User: The target is UPF0260 protein NTHI1811 from Haemophilus influenzae.

Target sequence: MQSNMQLEPNFWQTKSLLEMTESEWEALCDGCGKCCYRKYIQGRSKRQKLYYTRIACNLLDVETGKCGNYSERFNIETDCTKLTKKNLPDFHWLPDTCAYRLLYEGKTLPEWHPLISGSPHSVKNADILIKNGIHERDVIDWFEFIIDEDHTFK

Starting minibinder: GEDDEEVDDNFFRQKNNGKFISRKYIRKAKRVAKKNGYKSKKIIAVTRKKDGYVYARVEDKGEVKLFRFDFPKNQ

Predicted structure:
Amino acid sequence: MQSNMQLEPNFWQTKSLLEMTESEWEALCDGCGKCCYRKYIQGRSKRQKLYYTRIACNLLDVETGKCGNYSERFNIETDCTKLTKKNLPDFHWLPDTCAYRLLYEGKTLPEWHPLISGSPHSVKNADILIKNGIHERDVIDWFEFIIDEDHTFK
Amino acid sequence: GEDDEEVDDNFFRQKNNGKFISRKYIRKAKRVAKKNGYKSKKIIAVTRKKDGYVYARVEDKGEVKLFRFDFPKNQ
């Protein structure tokens, strides 16, 4: 199915995030699914550390990284939040591979991003997805599924 | 609060969509742990699950325990 959305060529290089159309904004999402994983913060000071877990939102397809009910996600999952141009500055915990975070920081998109590669499958092949995800409904002790790697922004 | 024990910097808190777990749940976790013979520094993590309960993970002498408690509405 071909979308009739109009994306300016190289818009992620030539436009600021505020200048993007809704279609261009949506096209920035790489579909990795990392933002749908549960997280911990260690500590109380401004030196807090961010950790991801292998615990996924119950709607997430853990094999593909795609939401299994994208249209109703906000009605089913109270923790699901739409990322917008307005609230992006508040989302300091986005994955370090996230296009929205990279562009907000003035960085470029990686070669595996679908806008660069021309394929939605390149994200999986880049080996950046959280492996061995488990749905929240199946987890008793969240801490056992923590990924021991600090993802705090530097 | 009457129970103002310091939360350890090694303490893990749930973070979803920019929100921290409420301090009242942390205080309750400390009280539950104390009633069961554990000092508050033995609490490693506090997690609010969608089942309506809060879980305090305590680790002491290599043993892990989960204490489950709720905050009922209007109590």

Expert: All structures and binding outcomes here are predicted from models of the complex, not measured.

User: What does p.Glu6Gln/p.Asn17His/p.Lys50Tyr do to the binder?

Expert: Predicted affinity falls sharply, so the starting design remains the parent. Binder loop residue 17 loses its hydrogen bond to the target's Asp79 backbone. Position 50 trades salt bridges with target Glu77 and Asp79 for packing against Arg137, while Gln6 only grazes the target. The binder also sits differently, making blame hard to assign.

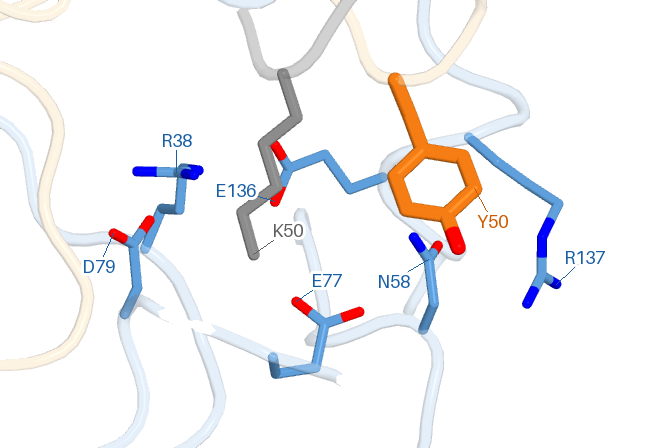
Position 50 in p.Lys50Tyr, old side chain gray and new orange, with target residues including Glu77, Asp79 and Arg137 in blue. The close-ups each come from a single predicted structure, whose polar contacts are dashed; the discussion ignores those that don't recur across predictions.

User: And p.Lys15Leu/p.Lys50Tyr/p.Lys73Arg?

Expert: This comes out ahead in the prediction and becomes the parent. Leu15, in the binder's first strand, keeps the backbone hydrogen bond to target Lys39 and now packs against it as well as Ile41 and Trp93, a patch that plausibly suits a hydrophobic residue. Binder Tyr50 lies against target Glu136 and Arg137, and Arg73 brushes target Thr78. No mutation is isolated, but Tyr50 evidently need not be harmful.

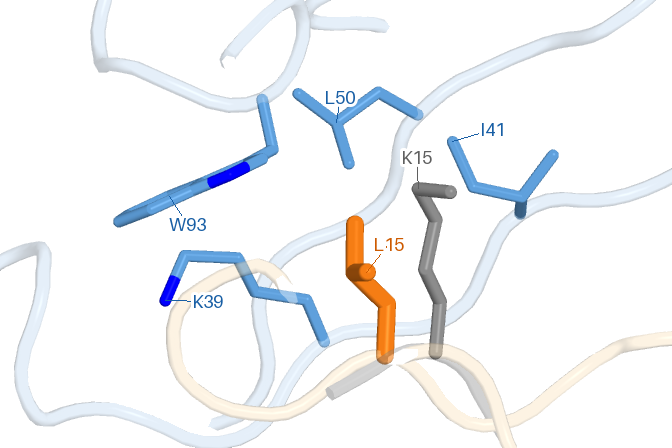
The p.Lys15Leu site with target Lys39, Ile41 and Trp93.

User: How does p.Arg13Val/p.Lys19Gly/p.Leu66Tyr compare with that parent?

Expert: It is predicted to be very damaging and is dropped. Binder Val13 preserves the strand pairing with target Ile41, and Tyr66, in the fourth strand, adds a hydrogen bond to target Asp141. However, loop residue 19 loses its bond to target Thr78, and binder Asp9 loses salt bridges to target Arg44 and Arg47. These losses may outweigh the gains.

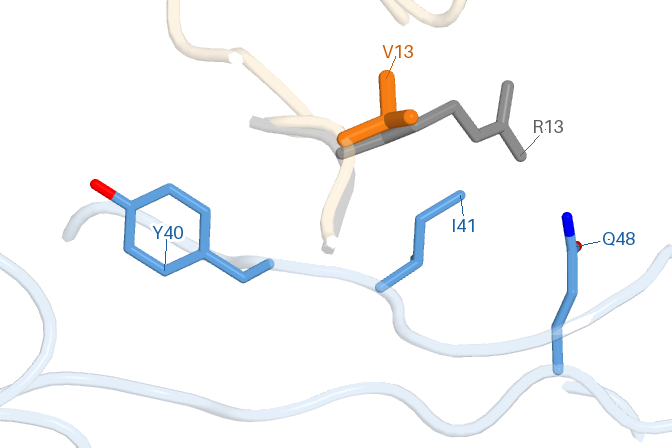
The p.Arg13Val site with target Tyr40, Ile41 and Gln48.

User: What about p.Asn17Ala/p.Lys19Ser/p.Tyr50Arg?

Expert: The predicted effect is strongly negative, and the parent stays. In the parent, these loop residues hydrogen-bond to target Asp79, Thr78 and Glu136, respectively. The variant cannot be placed reliably, so its contacts are unknown, though disturbing several anchors together is a possible cause.

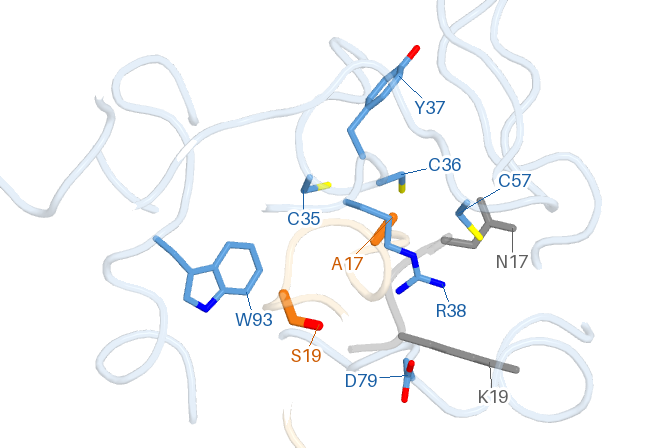
A view of p.Asn17Ala/p.Lys19Ser, the old binder overlaid on the new pose, with target Arg38, Asp79 and Trp93.

User: What happens with p.Asp4Tyr/p.Phe12Gln?

Expert: Predicted affinity decreases greatly, so neither is kept. Binder Asp4 only skims target Arg44, whereas Phe12, in the first strand, nestles among target Tyr40, Gln42, Tyr51, Phe143 and Ile146. Putting polar glutamine in that largely aromatic pocket is the likelier problem, but there is no dependable model of this complex to confirm it.

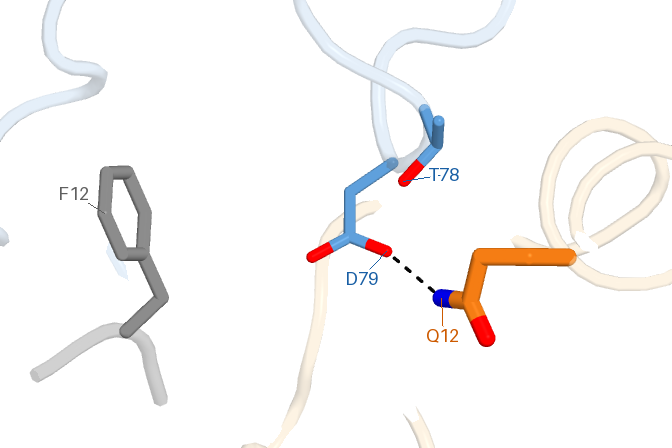
A view of p.Phe12Gln, the old binder overlaid on the new pose, with target Thr78 and Asp79.

User: How does the round with p.Lys19Thr/p.Leu66Arg go?

Expert: It comes out far behind in the prediction, leaving the parent in place. Binder Arg66 gains salt bridges to target Asp141 and Glu144, but position 19 loses its bond to target Thr78, and binder Lys49 leaves target Trp142. Complementary charges may not repay the contacts lost elsewhere.

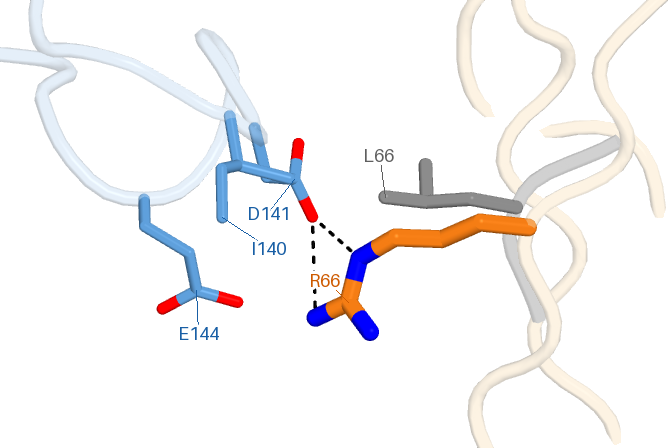
The p.Leu66Arg site with target Ile140, Asp141 and Glu144.

User: And p.Arg13Tyr/p.Gln14Tyr/p.Arg57Phe?

Expert: Predicted affinity falls steeply, and the set is discarded. In the parent, Arg13 pairs with the target's Ile41 backbone, Gln14 rests on target Tyr40 and Trp142, and third-strand Arg57 forms a salt bridge with target Asp141. Phenylalanine cannot keep that bridge, and the new rings may crowd the interface, although the variant's placement is too uncertain to tell.

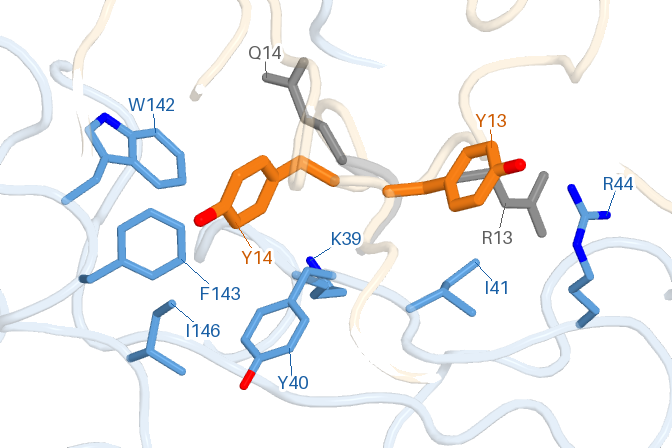
A view of p.Arg13Tyr/p.Gln14Tyr with target Tyr40, Ile41 and Trp142.

User: What does p.Asn16Arg/p.Lys19Val do?

Expert: It is predicted to be damaging, so the parent stands. Binder loop residue 16 swaps a hydrogen bond to target Asp79 for salt bridges with Asp79 and Glu136, but brings positive charge near target Arg38. Binder residues 17 and 19 also lose their bonds to the target backbone. Repulsion, a loosened loop or both could be responsible.

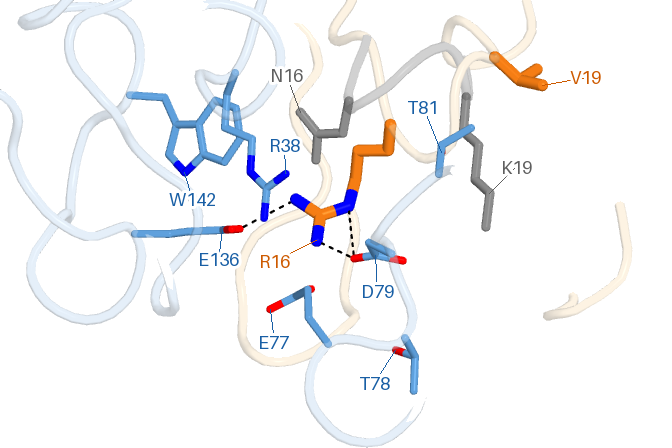
A view of p.Asn16Arg/p.Lys19Val with target Arg38, Thr78, Asp79 and Glu136.

User: What about p.Phe11Ile/p.Arg23Asp/p.Ala45Ser?

Expert: Predicted affinity rises, making this the new parent. Loop residue 11 gives up its backbone bond to target Gly43, while binder Asp9 takes it over and Asn10 bonds to target Gln42. Ser45, in the second strand, stays against target Tyr40, and helix residue 23 has no steady contact before or after. The loop may be better seated, but no single mutation can be credited.

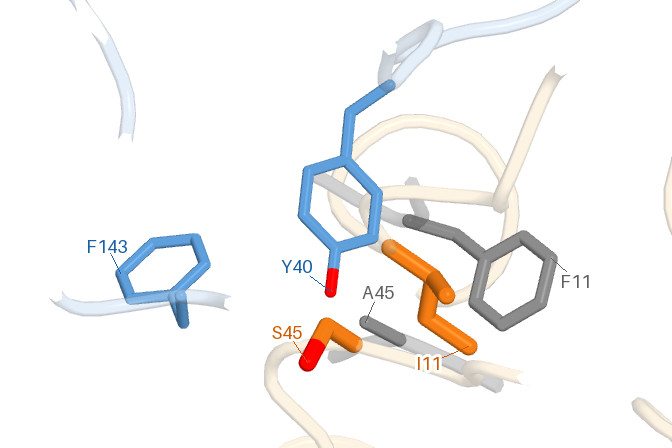
A view of p.Phe11Ile/p.Ala45Ser with target Tyr40 and Phe143.

User: How does p.Asp3Glu/p.Leu15Ile/p.Leu66Phe fare?

Expert: It is predicted to be tolerated, with no real gain, so the parent is unchanged. Binder Ile15 keeps the backbone bond to target Lys39 and adds packing on Tyr40, Ile41 and Trp93. Phe66 retains contact with target Asp141 but not Ile140, and residue 3 still has no steady partner. Each swap preserves chemical character, which may explain the tie.

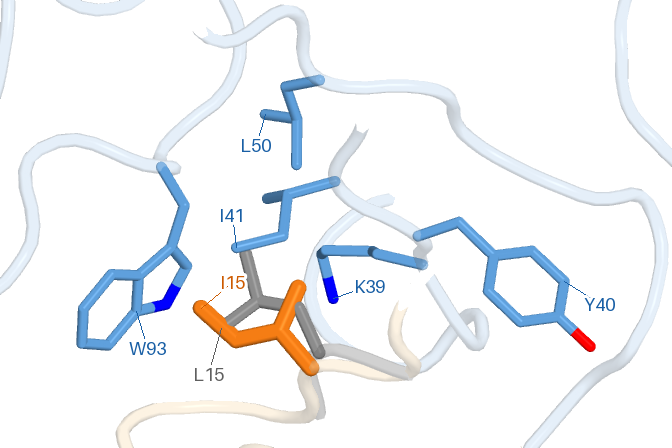
The p.Leu15Ile site with target Lys39, Tyr40, Ile41 and Trp93.

User: And p.Phe12Pro/p.Lys19Arg/p.Phe20Pro?

Expert: The predicted effect is negative, and the parent is retained. Binder Pro12 still meets target Tyr40 and Gln42 and picks up Phe153, but loses Tyr51, Phe143 and Ile146, probably leaving the pocket underfilled. In the binder's loop, Arg19 makes no lasting contact and Pro20 only grazes target Ile41.

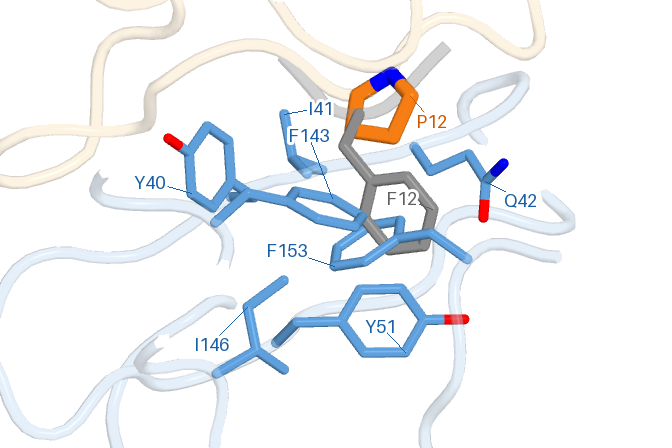
The p.Phe12Pro site with target Tyr40, Tyr51, Phe143 and Ile146.

User: What does p.Phe20Pro/p.Tyr25Ala give?

Expert: Predicted affinity increases slightly, and this becomes the parent. Binder Pro20 rests on target Ile41 as phenylalanine does, and helix residue 25 has no steady contact either way. Binder Asn17 gains a hydrogen bond to target Thr81, perhaps because proline restrains the loop. This also points to residue 12 or 19 as the previous round's problem.

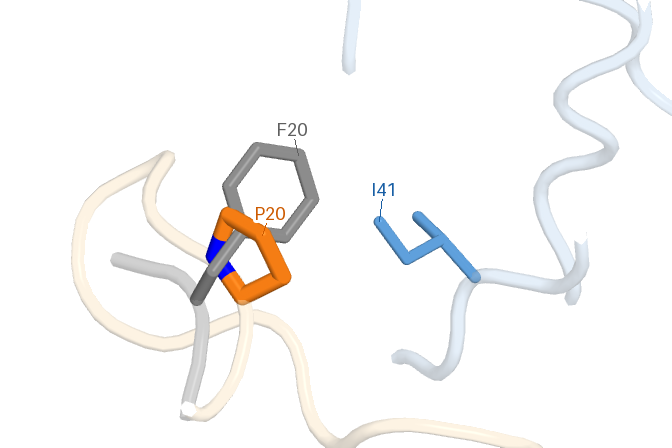
The p.Phe20Pro site with target Ile41.

User: What about p.Asp9Tyr/p.Val64Asn?

Expert: Predicted affinity holds about level, so neither is adopted. Binder Tyr9 keeps the backbone bond to target Gly43 and replaces a salt bridge to Arg44 with a hydrogen bond. Fourth-strand Asn64 bonds to target Glu144, while binder Asp23 loses a bridge to Arg44 and binder Glu5 gains one. The exchanges appear to cancel.

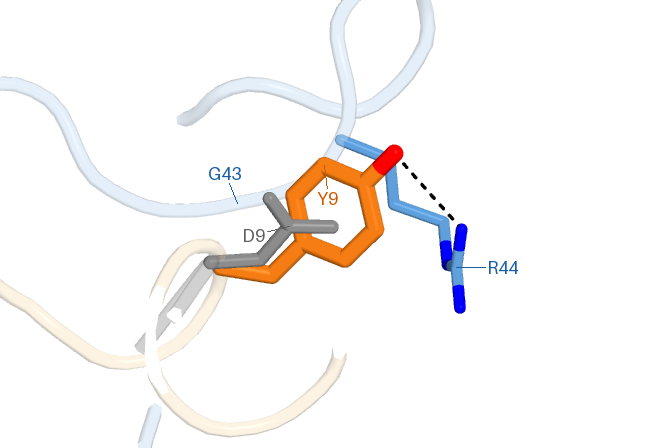
The p.Asp9Tyr site with target Gly43 and Arg44.

User: And p.Asn17Asp/p.Pro20His/p.Arg73Asn?

Expert: The predicted effect is roughly neutral, and the parent stays. Binder Asp17 keeps the hydrogen bond to target Thr81, and His20 still covers target Ile41. Binder residues 17 and 73 both let go of target Asp79, and the contacts do not explain why that costs so little.

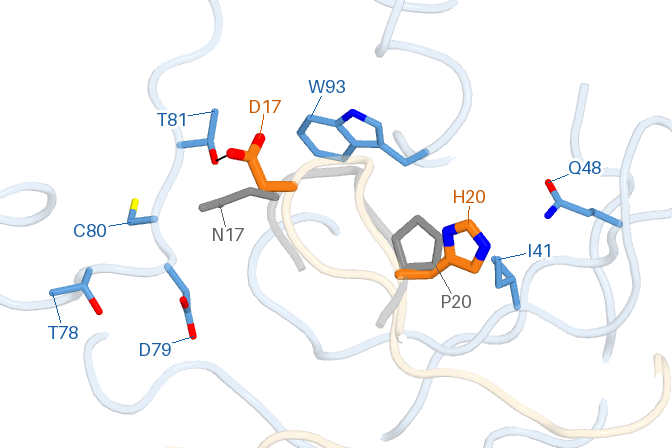
A view of p.Asn17Asp/p.Pro20His with target Ile41, Asp79 and Thr81.

User: Which design ranks highest overall?

Expert: The one carrying p.Phe11Ile/p.Lys15Leu/p.Phe20Pro/p.Arg23Asp/p.Tyr25Ala/p.Ala45Ser/p.Lys50Tyr/p.Lys73Arg comes out far ahead of the start in the prediction, with a confidently modeled interface.

Its sequence: GEDDEEVDDNIFRQLNNGKPISDKAIRKAKRVAKKNGYKSKKIISVTRKYDGYVYARVEDKGEVKLFRFDFPRNQ

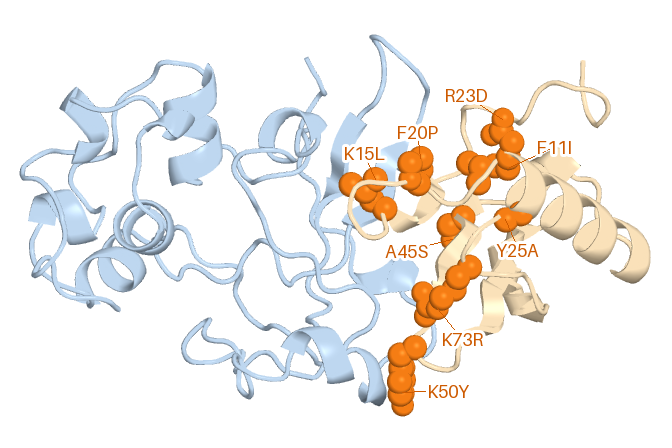
The whole final complex, target pale blue and binder pale orange, with side chains that differ from the start as orange spheres.

User: What does this target want from a binder?

Expert: The predictions favor a strand whose residues 13 and 15 pair with the backbone of target Ile41 and Lys39, with binder Phe12 filling the aromatic pocket and leucine or isoleucine at 15. Beside it, they favor small polar residues facing target Asp79 and Thr81: asparagine at 16, and asparagine or aspartate at 17. Binder Ile44, Thr47, Lys49, Tyr50 and Arg57 cover the target from Glu136 to Glu144 with packing and polar bonds, alongside a nonpolar leucine or phenylalanine at 66. Positions 9 and 20 accept some variety.

The predictions disfavor designs that replace binder Phe12, Arg13 or Lys19, put arginine at 16, or put tyrosine or arginine at 66. Each of those mutations comes with others, so its individual cost remains an inference.